A methionine sits on one helix of this binding site, beside a run of leucines, with acidic side chains further along and a glutamine on a neighbouring helix. The target is a bAvd-like domain-containing protein, and the binder is an antibody Fv. Every structure and binding effect described here is computed, and none has been measured.

Target sequence: MEKLVLYQKVYDFLLYLYPIIAKFPKYEKFTLQTQIKNCVIDLERCVIKANKSTAKKSNLYEADVLIEELKMLIRLAHDLRYINPKQYGVICGKIAEIGSLLGGLIKFAQSGR

Starting antibody: VH: EVQLQESGPSLVKPSQTLSLTCSVTGDSITRRGWSWIRKFPGNKLEYMGYIFVERLTYYHPSLKSRISITRDTSKNQHYLQLSSVTTEDTATYYCANRRLYYWGEGTLVTVSA VL: DIVLTQSPATLSVTPGDSVSLSCRASQSVRPYLHWYQQKSHESPRLLIKYAEFLESGIPSRFSGSGSGTDFTLSINSVETEDFGMYFCQQLLKNLRTFGGGTKLEIK

Predicted starting complex, target first:
């Protein structure tokens, strides 16, 4: 159940993010824009794989690393002024929510569940 | 399966620039970040740095003034340049992904007069 | 910088022995610690991810454990193919660092 919530939050974040990054300059289409898309898609894959019993904790740790990478890419986009301060605040808030849910799942998995 | 192969000269003279290429097959280099690592005589490993996107690089503090890591997405390659080399730069050079899961075979570079 | 201290520097054993290799970090890095094997003239091979997770294709005689700053790689019943260098590596900081290594050699 908590894994389904995390999956949905990442999916909803992707839906929010796509039109924002689509407005990046054309020369970023195959660089920063693609890297951000791939990072979020890879995060969603890790969440899906964590729902399987054989590699749960490892995929949760991979997701945690991807969140840190996503923060780096989003900060760069903001520093380059592709994302305005209001958008940046909202995006960071959504990433923080995903990180909090992930942290709870990691703690639960470490307890042997 | 991701495969990495280093190429470049095996002998470089002091004060010259060491230039190495890492060719990546089995994945697009735009999906992840890419690293260079070297192993000195005596088995000491040193992380040299990474490229995530063109404007998001990280370099070892001791190399910062002499190192450049770049990529060419059309060739699916990334590159190491190390300027002003000395005999202390003699090492086996490895490329890897940023998380160091996939390593190239390594290439020995000797810096000698 | 996060310093990783591996001990012992050399461990001489006979095949069939069980061994433990130590890696101590100068600050907490759990779970962001990996273990690698490197045989002569080969590239490093990932054995253990995130302190405890065996990489695909690595024999089950290898295991990892640890907390905060103290980490252990264990080999249950060493085989002749296991001799070589073992490194720990932290992924917590941009400046990845490696331990100095432990040489596992035949007695």
């Amino acid at each position: 159940m908590e894994k389904l919530v995390l999956y949905q939050k990442v999916y909803d974040f992707l839906l929010y993010l796509y039109p924002i990054i689509a407005k990046f300059p054309k020369y970023e289409k195959f660089t920063l824009q693609t890297q951000i898309k791939n990072c979020v898609i890879d995060l969603e894959r890790c969440v899906i794989k964590a729902n399987k019993s054989t590699a749960k904790k490892s995929n949760l740790y991979e997701a945690d690393v991807l969140i840190e990478e996503l923060k780096m890419l989003i900060r760069l986009a903001h520093d380059l002024r592709y994302i305005n301060p209001k958008q940046y605040g909202v995006i960071c808030g959504k990433i923080a929510e995903i990180g909090s849910l992930l942290g709870g799942l990691i703690k639960f998995a470490q307890s042997g569940r | 399966e991701v495969q990495l192969q280093e190429s470049g000269p095996s002998l470089v003279k002091p004060s010259q620039t060491l230039s190495l290429t890492c060719s990546v097959t089995g994945d697009s280099i735009t999906r992840r970040g890419w690293s260079w690592i070297r192993k000195f005589p005596g088995n000491k490993l040193e992380y040299m740095g990474y490229i995530f996107v063109e404007r998001l690089t990280y370099y070892h503090p001791s190399l910062k003034s002499r190192i450049s890591i770049t990529r060419d997405t059309s060739k699916n390659q990334h590159y190491l340049q190390l300027s002003s080399v000395t005999t202390e730069d003699t090492a086996t050079y490895y490329c890897a992904n940023r998380r160091l899961y996939y390593w190239g075979e390594g290439t020995l570079v000797t810096v000698s007069a | 910088d996060i310093v990783l201290t591996q001990s012992p520097a050399t461990l001489s054993v006979t095949p069939g022995d069980s061994v433990s290799l130590s890696c101590r970090a100068s600050q907490s890095v759990r779970p962001y610690l990996h273990w690698y094997q490197q045989k002569s003239h080969e590239s490093p091979r990932l054995l253990i991810k995130y302190a405890e997770f065996l990489e695909s294709g690595i024999p089950s005689r290898f295991s990892g454990s640890g907390s905060g700053t103290d980490f252990t790689l264990s080999i249950n019943s060493v085989e002749t193919e296991d001799f070589g260098m073992y490194f720990c590596q932290q992924l917590l900081k941009n400046l990845r660092t490696f331990g100095g290594g432990t040489k596992l050699e035949i007695k």

Numbering runs sequentially along each chain, without an antibody scheme. Antibody residues are labelled heavy or light, and unlabelled ones belong to the target. Each mutant is compared with the baseline, the best design so far, which is initially the starting antibody.

The first mutant is light Y50Q/F53E, in CDR-L2. Light Y50 lies against Y61 and E62 and hydrogen-bonds to the latter, while light F53 rests on K57, S58 and Y61. The pair is predicted to leave the stability of the complex about the same, so the baseline stands. Both new side chains hydrogen-bond to S58, and the glutamine still touches Y61. These polar contacts may offset the lost aromatic ones.

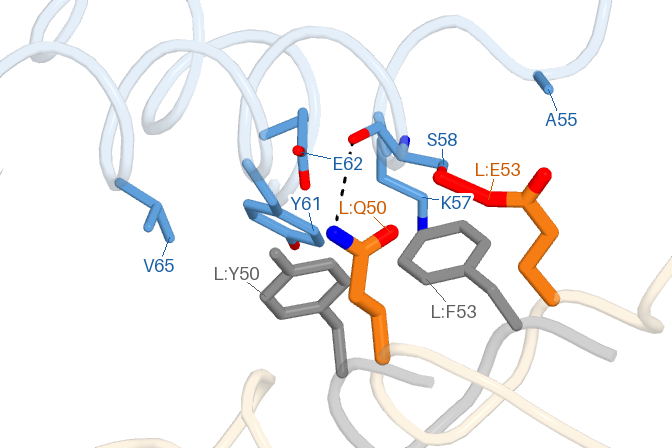
Light Y50Q/F53E near K57, S58, Y61 and E62, with old side chains in gray, new ones in orange and target residues in blue. Dashes in these pictures mark polar contacts in a single prediction; the text counts only contacts that most of the models share.

Heavy Y50V/R99G replaces a tyrosine that touches M72 and an arginine that forms salt bridges with E62 and E69 while lying along V65 and L66. Predicted stability hardly moves, and neither change is kept. Neither new residue holds a contact with the target, but heavy Y58 now meets M72, which may partly compensate. The contacts do not explain why losing the salt bridges costs so little.

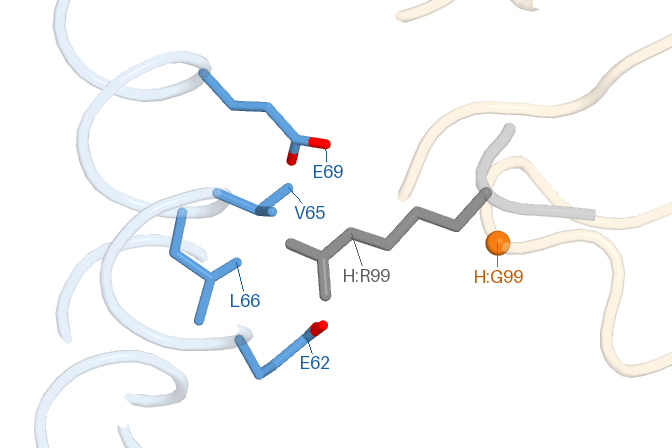
Heavy R99G with target residues E62, V65, L66 and E69.

In heavy R32L with light Y50M, the old arginine only grazes Q35, whereas the tyrosine engages Y61 and E62. The combination is predicted to be neutral and is set aside. The leucine is just as marginal at Q35, and the methionine retains Y61 but gives up E62. New contacts elsewhere, including heavy T30 with Q35 and heavy V53 with L73, may balance that loss.

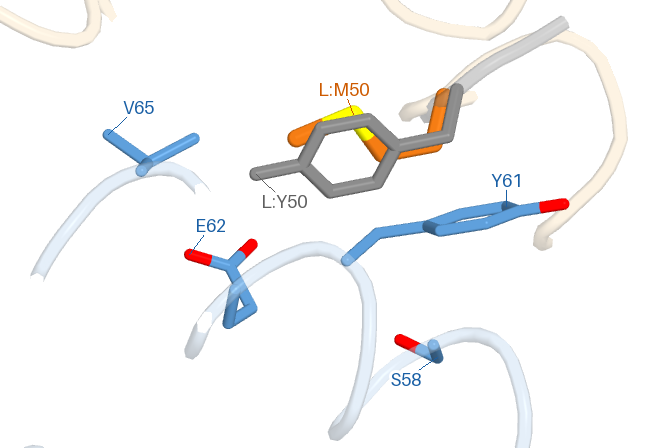
Light Y50M beside S58, Y61, E62 and V65.

Light Y50H alters the same tyrosine alone, with its hydrogen bond to E62. It is predicted neither to stabilize nor to destabilize the complex, so tyrosine stays. Histidine still lies against Y61 and E62 and hydrogen-bonds to S58 instead. All the replacements so far preserve contact with Y61, which may be enough in this background.

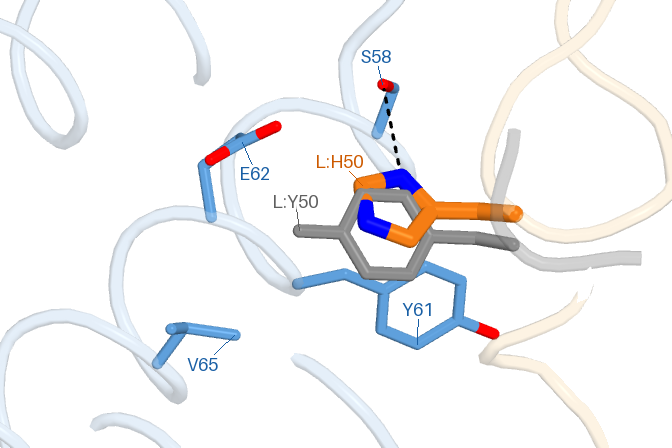
Light Y50H among S58, Y61, E62 and V65.

Heavy L56D, in CDR-H2, puts aspartate in place of a leucine that touches M72. This change is predicted to destabilize the complex greatly and is dropped. The mutant cannot be placed reliably on the target, so its contacts are unknown. A likely cause is that a carboxylate beside M72, L73 and L76 would have to shed water without gaining a polar partner.

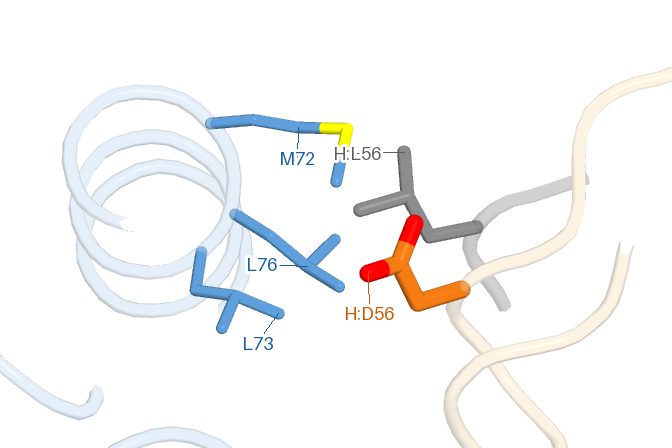
Heavy L56D and target residues M72, L73 and L76.

The next mutant combines heavy R32N with light P31A. The arginine brushes Q35, and the proline rests against Y61. Together the changes are predicted to stabilize the complex, and both enter the baseline. The new residues make much the same contacts as the old, but their neighbours gain: heavy R31 hydrogen-bonds to N38, and light R30 forms a salt bridge with D64. The loops may settle more favorably, though neither change can be credited alone.

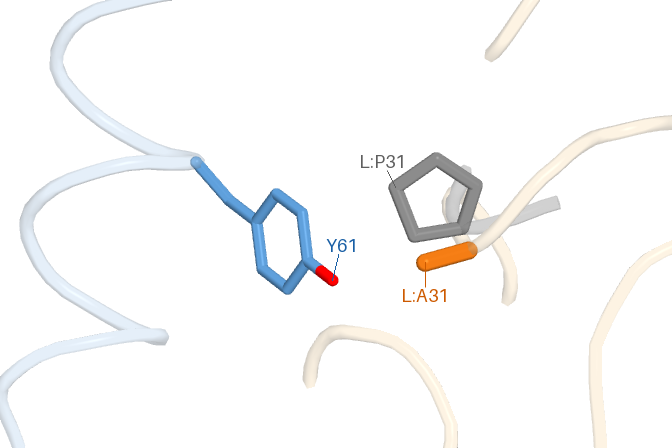
Light P31A next to Y61.

Heavy F52L changes a residue that, in this baseline, touches E69 and L73 and makes a backbone hydrogen bond with Q35. Leucine is predicted to stabilize the complex and is carried forward. It retains those contacts and adds M72. Nearby, heavy V53 reaches L73, and backbone hydrogen bonds join heavy T30 to N38 and heavy N32 to Q35, although heavy R31 loses its bond to N38. The smaller nonpolar side chain probably lets both loops fit the helices more closely.

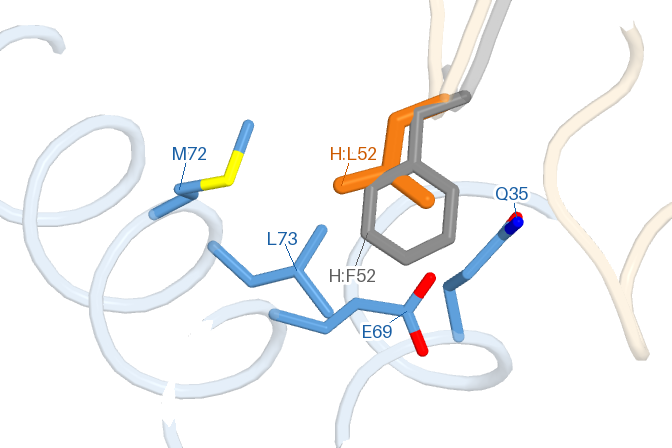
Heavy F52L with Q35, E69, M72 and L73.

One position along, heavy V53T swaps a methyl group for a hydroxyl on a valine that sits against L32, Q35 and L73. A large destabilization is predicted, and valine stays. Threonine touches L76 instead, and the backbone hydrogen bonds of heavy T30 and heavy N32 disappear. Since the two side chains are nearly the same size, polarity is the likely problem: leucines offer a hydroxyl nothing to bond with.

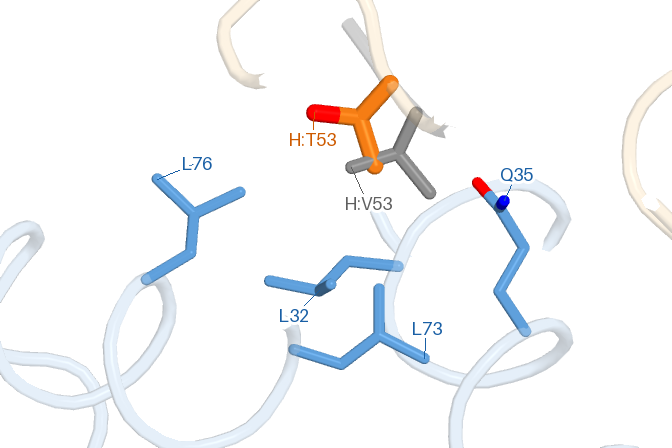
Heavy V53T amid L32, Q35, L73 and L76.

Heavy E54Y replaces a glutamate that only skims T31 and L76. The mutant is predicted to destabilize the complex and is not kept. Yet the tyrosine lies against E28 and T31 and hydrogen-bonds to E28. These contacts do not account for the result, a reminder that a fuller interface need not be a more stable one.

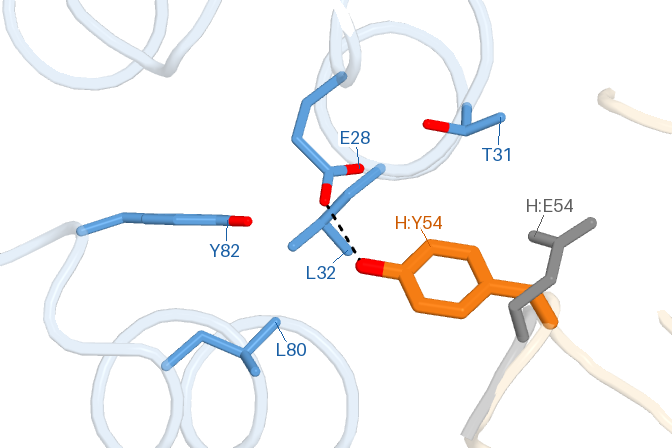
Heavy E54Y near E28, T31, L32, L80 and Y82.

With heavy L56F, an aromatic ring replaces the leucine that now contacts M72, L73 and L76. This is predicted to destabilize the complex sharply, so leucine remains. Phenylalanine keeps M72 and L76 but loses L73. Heavy R55 gains bonds to E28 and Y82, while heavy Y50 parts from M72, heavy V53 from L73 and heavy T30 from N38. The ring may push its neighbours out of place. Taken with the aspartate, it suggests that this position needs both nonpolar chemistry and a particular shape.

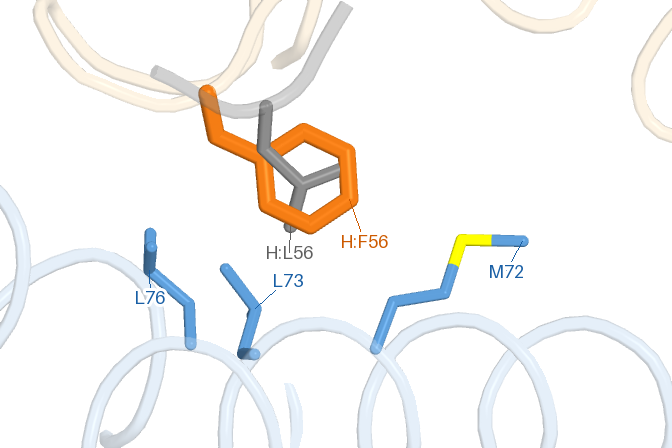
Heavy L56F against M72, L73 and L76.

Heavy Y50W enlarges the tyrosine that lies on M72. The change is predicted to stabilize the complex, and it joins the baseline. Tryptophan also lies on M72, while heavy T30 gains contact with T34 and a further hydrogen bond to N38, and heavy E54 settles against T31. Methionine interacts favorably with aromatic faces, so the broader ring may cover it better. Valine was tolerated here alongside heavy R99G, which hints that tyrosine was making limited use of the position.

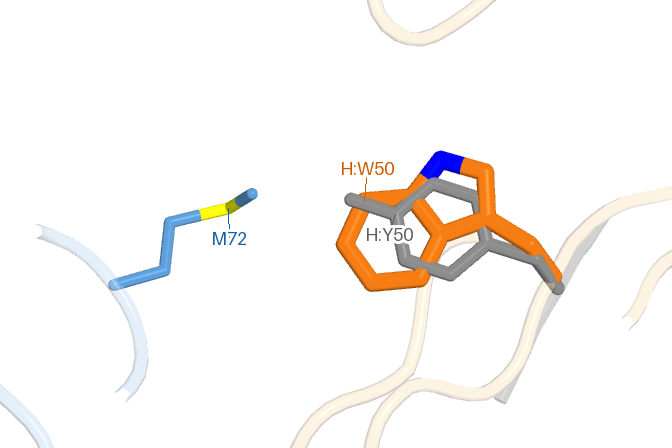
Heavy Y50W beside M72.

Light Y50H now returns in a baseline where the tyrosine touches V65 as well as Y61 and E62, still hydrogen-bonding to E62. Here it is predicted to destabilize the complex, and tyrosine is retained. Histidine touches Y61 and E62 but lacks the V65 contact and the hydrogen bond, and this time it finds no bond to S58. That may be why a previously neutral change now has a cost.

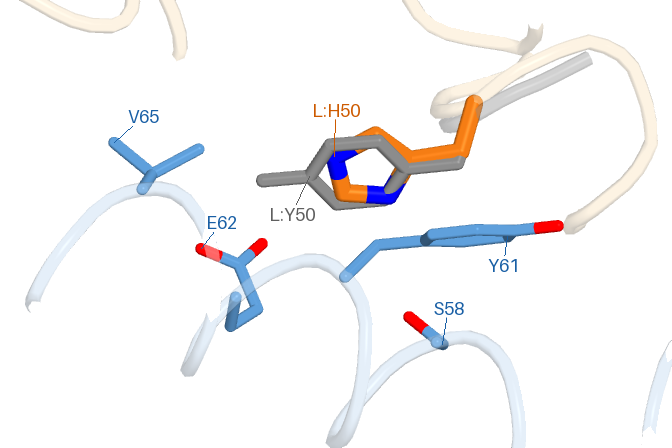
Light Y50H with target residues S58, Y61, E62 and V65.

Light E52D shortens a glutamate that currently has no lasting contact with the target. The complex is predicted to be about as stable as before, and the baseline holds. Aspartate forms a salt bridge with K57, but light F53 leaves K57 and Y61 for A55, so gain and loss may cancel.

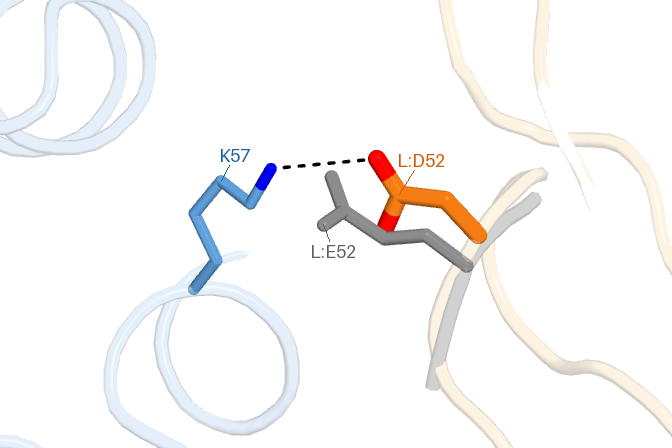
Light E52D near K57.

Heavy I29V comes paired with light Y32D. The isoleucine is only just in reach of Q35, while the tyrosine lies across Y61, D64 and V65 and hydrogen-bonds to D64. No clear shift in stability is predicted, and the pair is left behind. Valine remains peripheral, and aspartate makes no sustained contact. The contacts offer no reason why removing such an engaged tyrosine is tolerated.

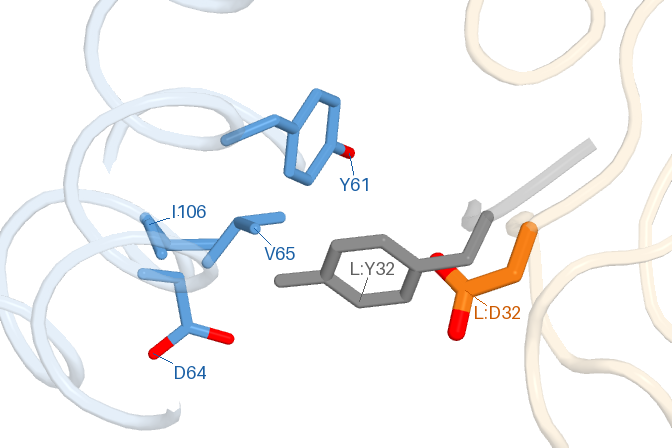
Light Y32D with Y61, D64 and V65.

Heavy T30D/N32P alters CDR-H1. Heavy T30 touches T34 and hydrogen-bonds with Q35 and N38, and heavy N32 has a backbone hydrogen bond with Q35. The mutant is predicted to destabilize the complex severely and is discarded. Aspartate loses hold of the target, proline merely brushes Q35, and CDR-H2 loses contacts with T31, L32 and E69, although CDR-H3 gains some with E69. Proline restricts the backbone and has no amide hydrogen to donate, while aspartate adds a charge, so either could disrupt the network.

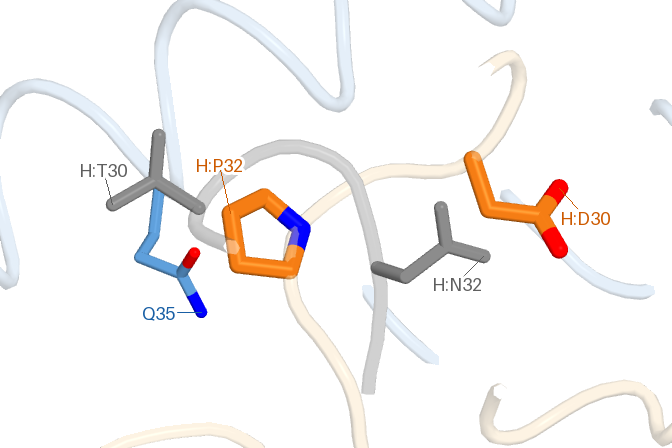
Heavy T30D/N32P near Q35, with the old binder superimposed on the new pose.

Light F53D replaces the ring that rests on K57, S58 and Y61. Its predicted effect on stability is negligible, so phenylalanine stays. Aspartate forms a salt bridge with K56 and a hydrogen bond with S58. As with the earlier glutamate, this polar edge of the site seems to accept charged contacts in exchange for aromatic ones.

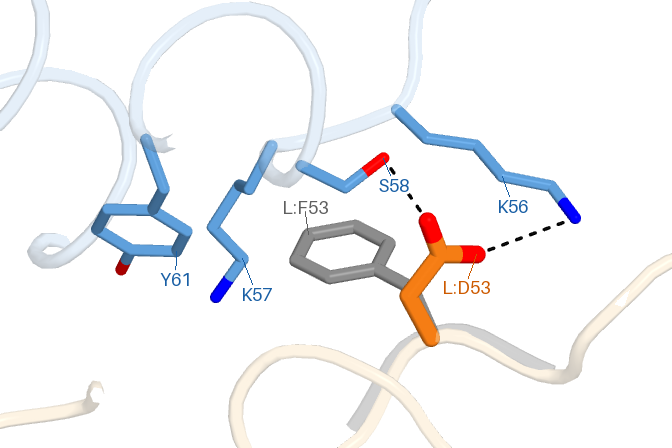
Light F53D among K56, K57, S58 and Y61.

Heavy R99A/Y101F trims CDR-H3, where the arginine pairs with E62 and touches V65 and L66, and the tyrosine contacts and hydrogen-bonds to E62. Stability is predicted to remain much the same, and the baseline is unchanged. Alanine makes no persistent contact, and phenylalanine scarcely reaches E62. Together with the earlier glycine mutant, this suggests that these polar bonds bring little net benefit, perhaps because water serves the same groups nearly as well.

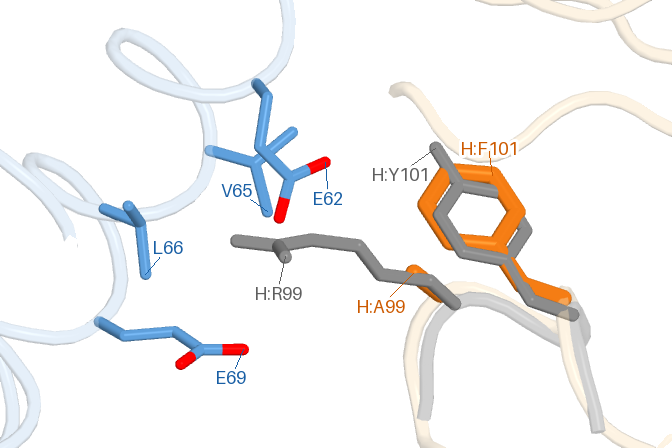
Heavy R99A/Y101F with E62, V65, L66 and E69.

The best design overall carries heavy R32N/Y50W/F52L and light P31A. Relative to the starting antibody, these changes together are predicted to stabilize the complex greatly, and the interface is modelled with confidence.

Final antibody: VH: EVQLQESGPSLVKPSQTLSLTCSVTGDSITRNGWSWIRKFPGNKLEYMGWILVERLTYYHPSLKSRISITRDTSKNQHYLQLSSVTTEDTATYYCANRRLYYWGEGTLVTVSA VL: DIVLTQSPATLSVTPGDSVSLSCRASQSVRAYLHWYQQKSHESPRLLIKYAEFLESGIPSRFSGSGSGTDFTLSINSVETEDFGMYFCQQLLKNLRTFGGGTKLEIK

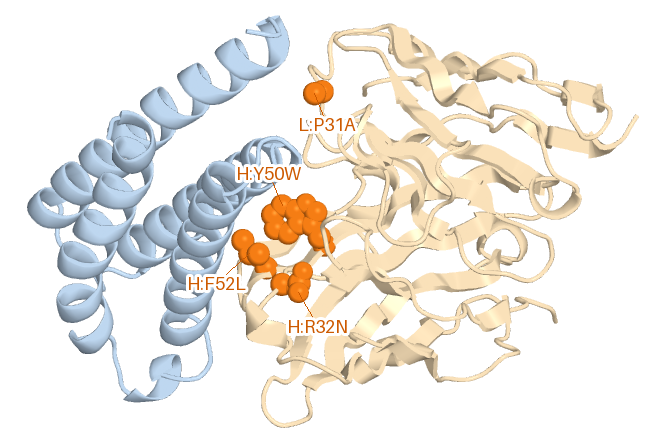
The whole final complex, with the target in pale blue, the binder in pale orange and the side chains that differ from the start as orange spheres.

The predictions favor a binder whose heavy chain closely fits the nonpolar patch of L32, M72, L73 and L76. That means a broad aromatic ring at heavy 50, leucine at heavy 52 and 56, and valine at heavy 53. Beside this patch, they favor a CDR-H1 that hydrogen-bonds with Q35 and N38, as it does with threonine at heavy 30 and asparagine at heavy 32. On the light chain, tyrosine is preferred to histidine at position 50 in the final background, and alanine at position 31 is supported only in combination with heavy R32N.

The changes to avoid are a hydroxyl at heavy 53, an acid or a bulky ring at heavy 56, tyrosine at heavy 54, and aspartate with proline at heavy 30 and 32. Heavy 99 and 101 and light 32, 52 and 53 appear more forgiving, and trading salt bridges or hydrogen bonds there brings no predicted gain. Modelled binding depends most on well-sized nonpolar side chains around M72 and L73, with the neighbouring hydrogen bonds left intact.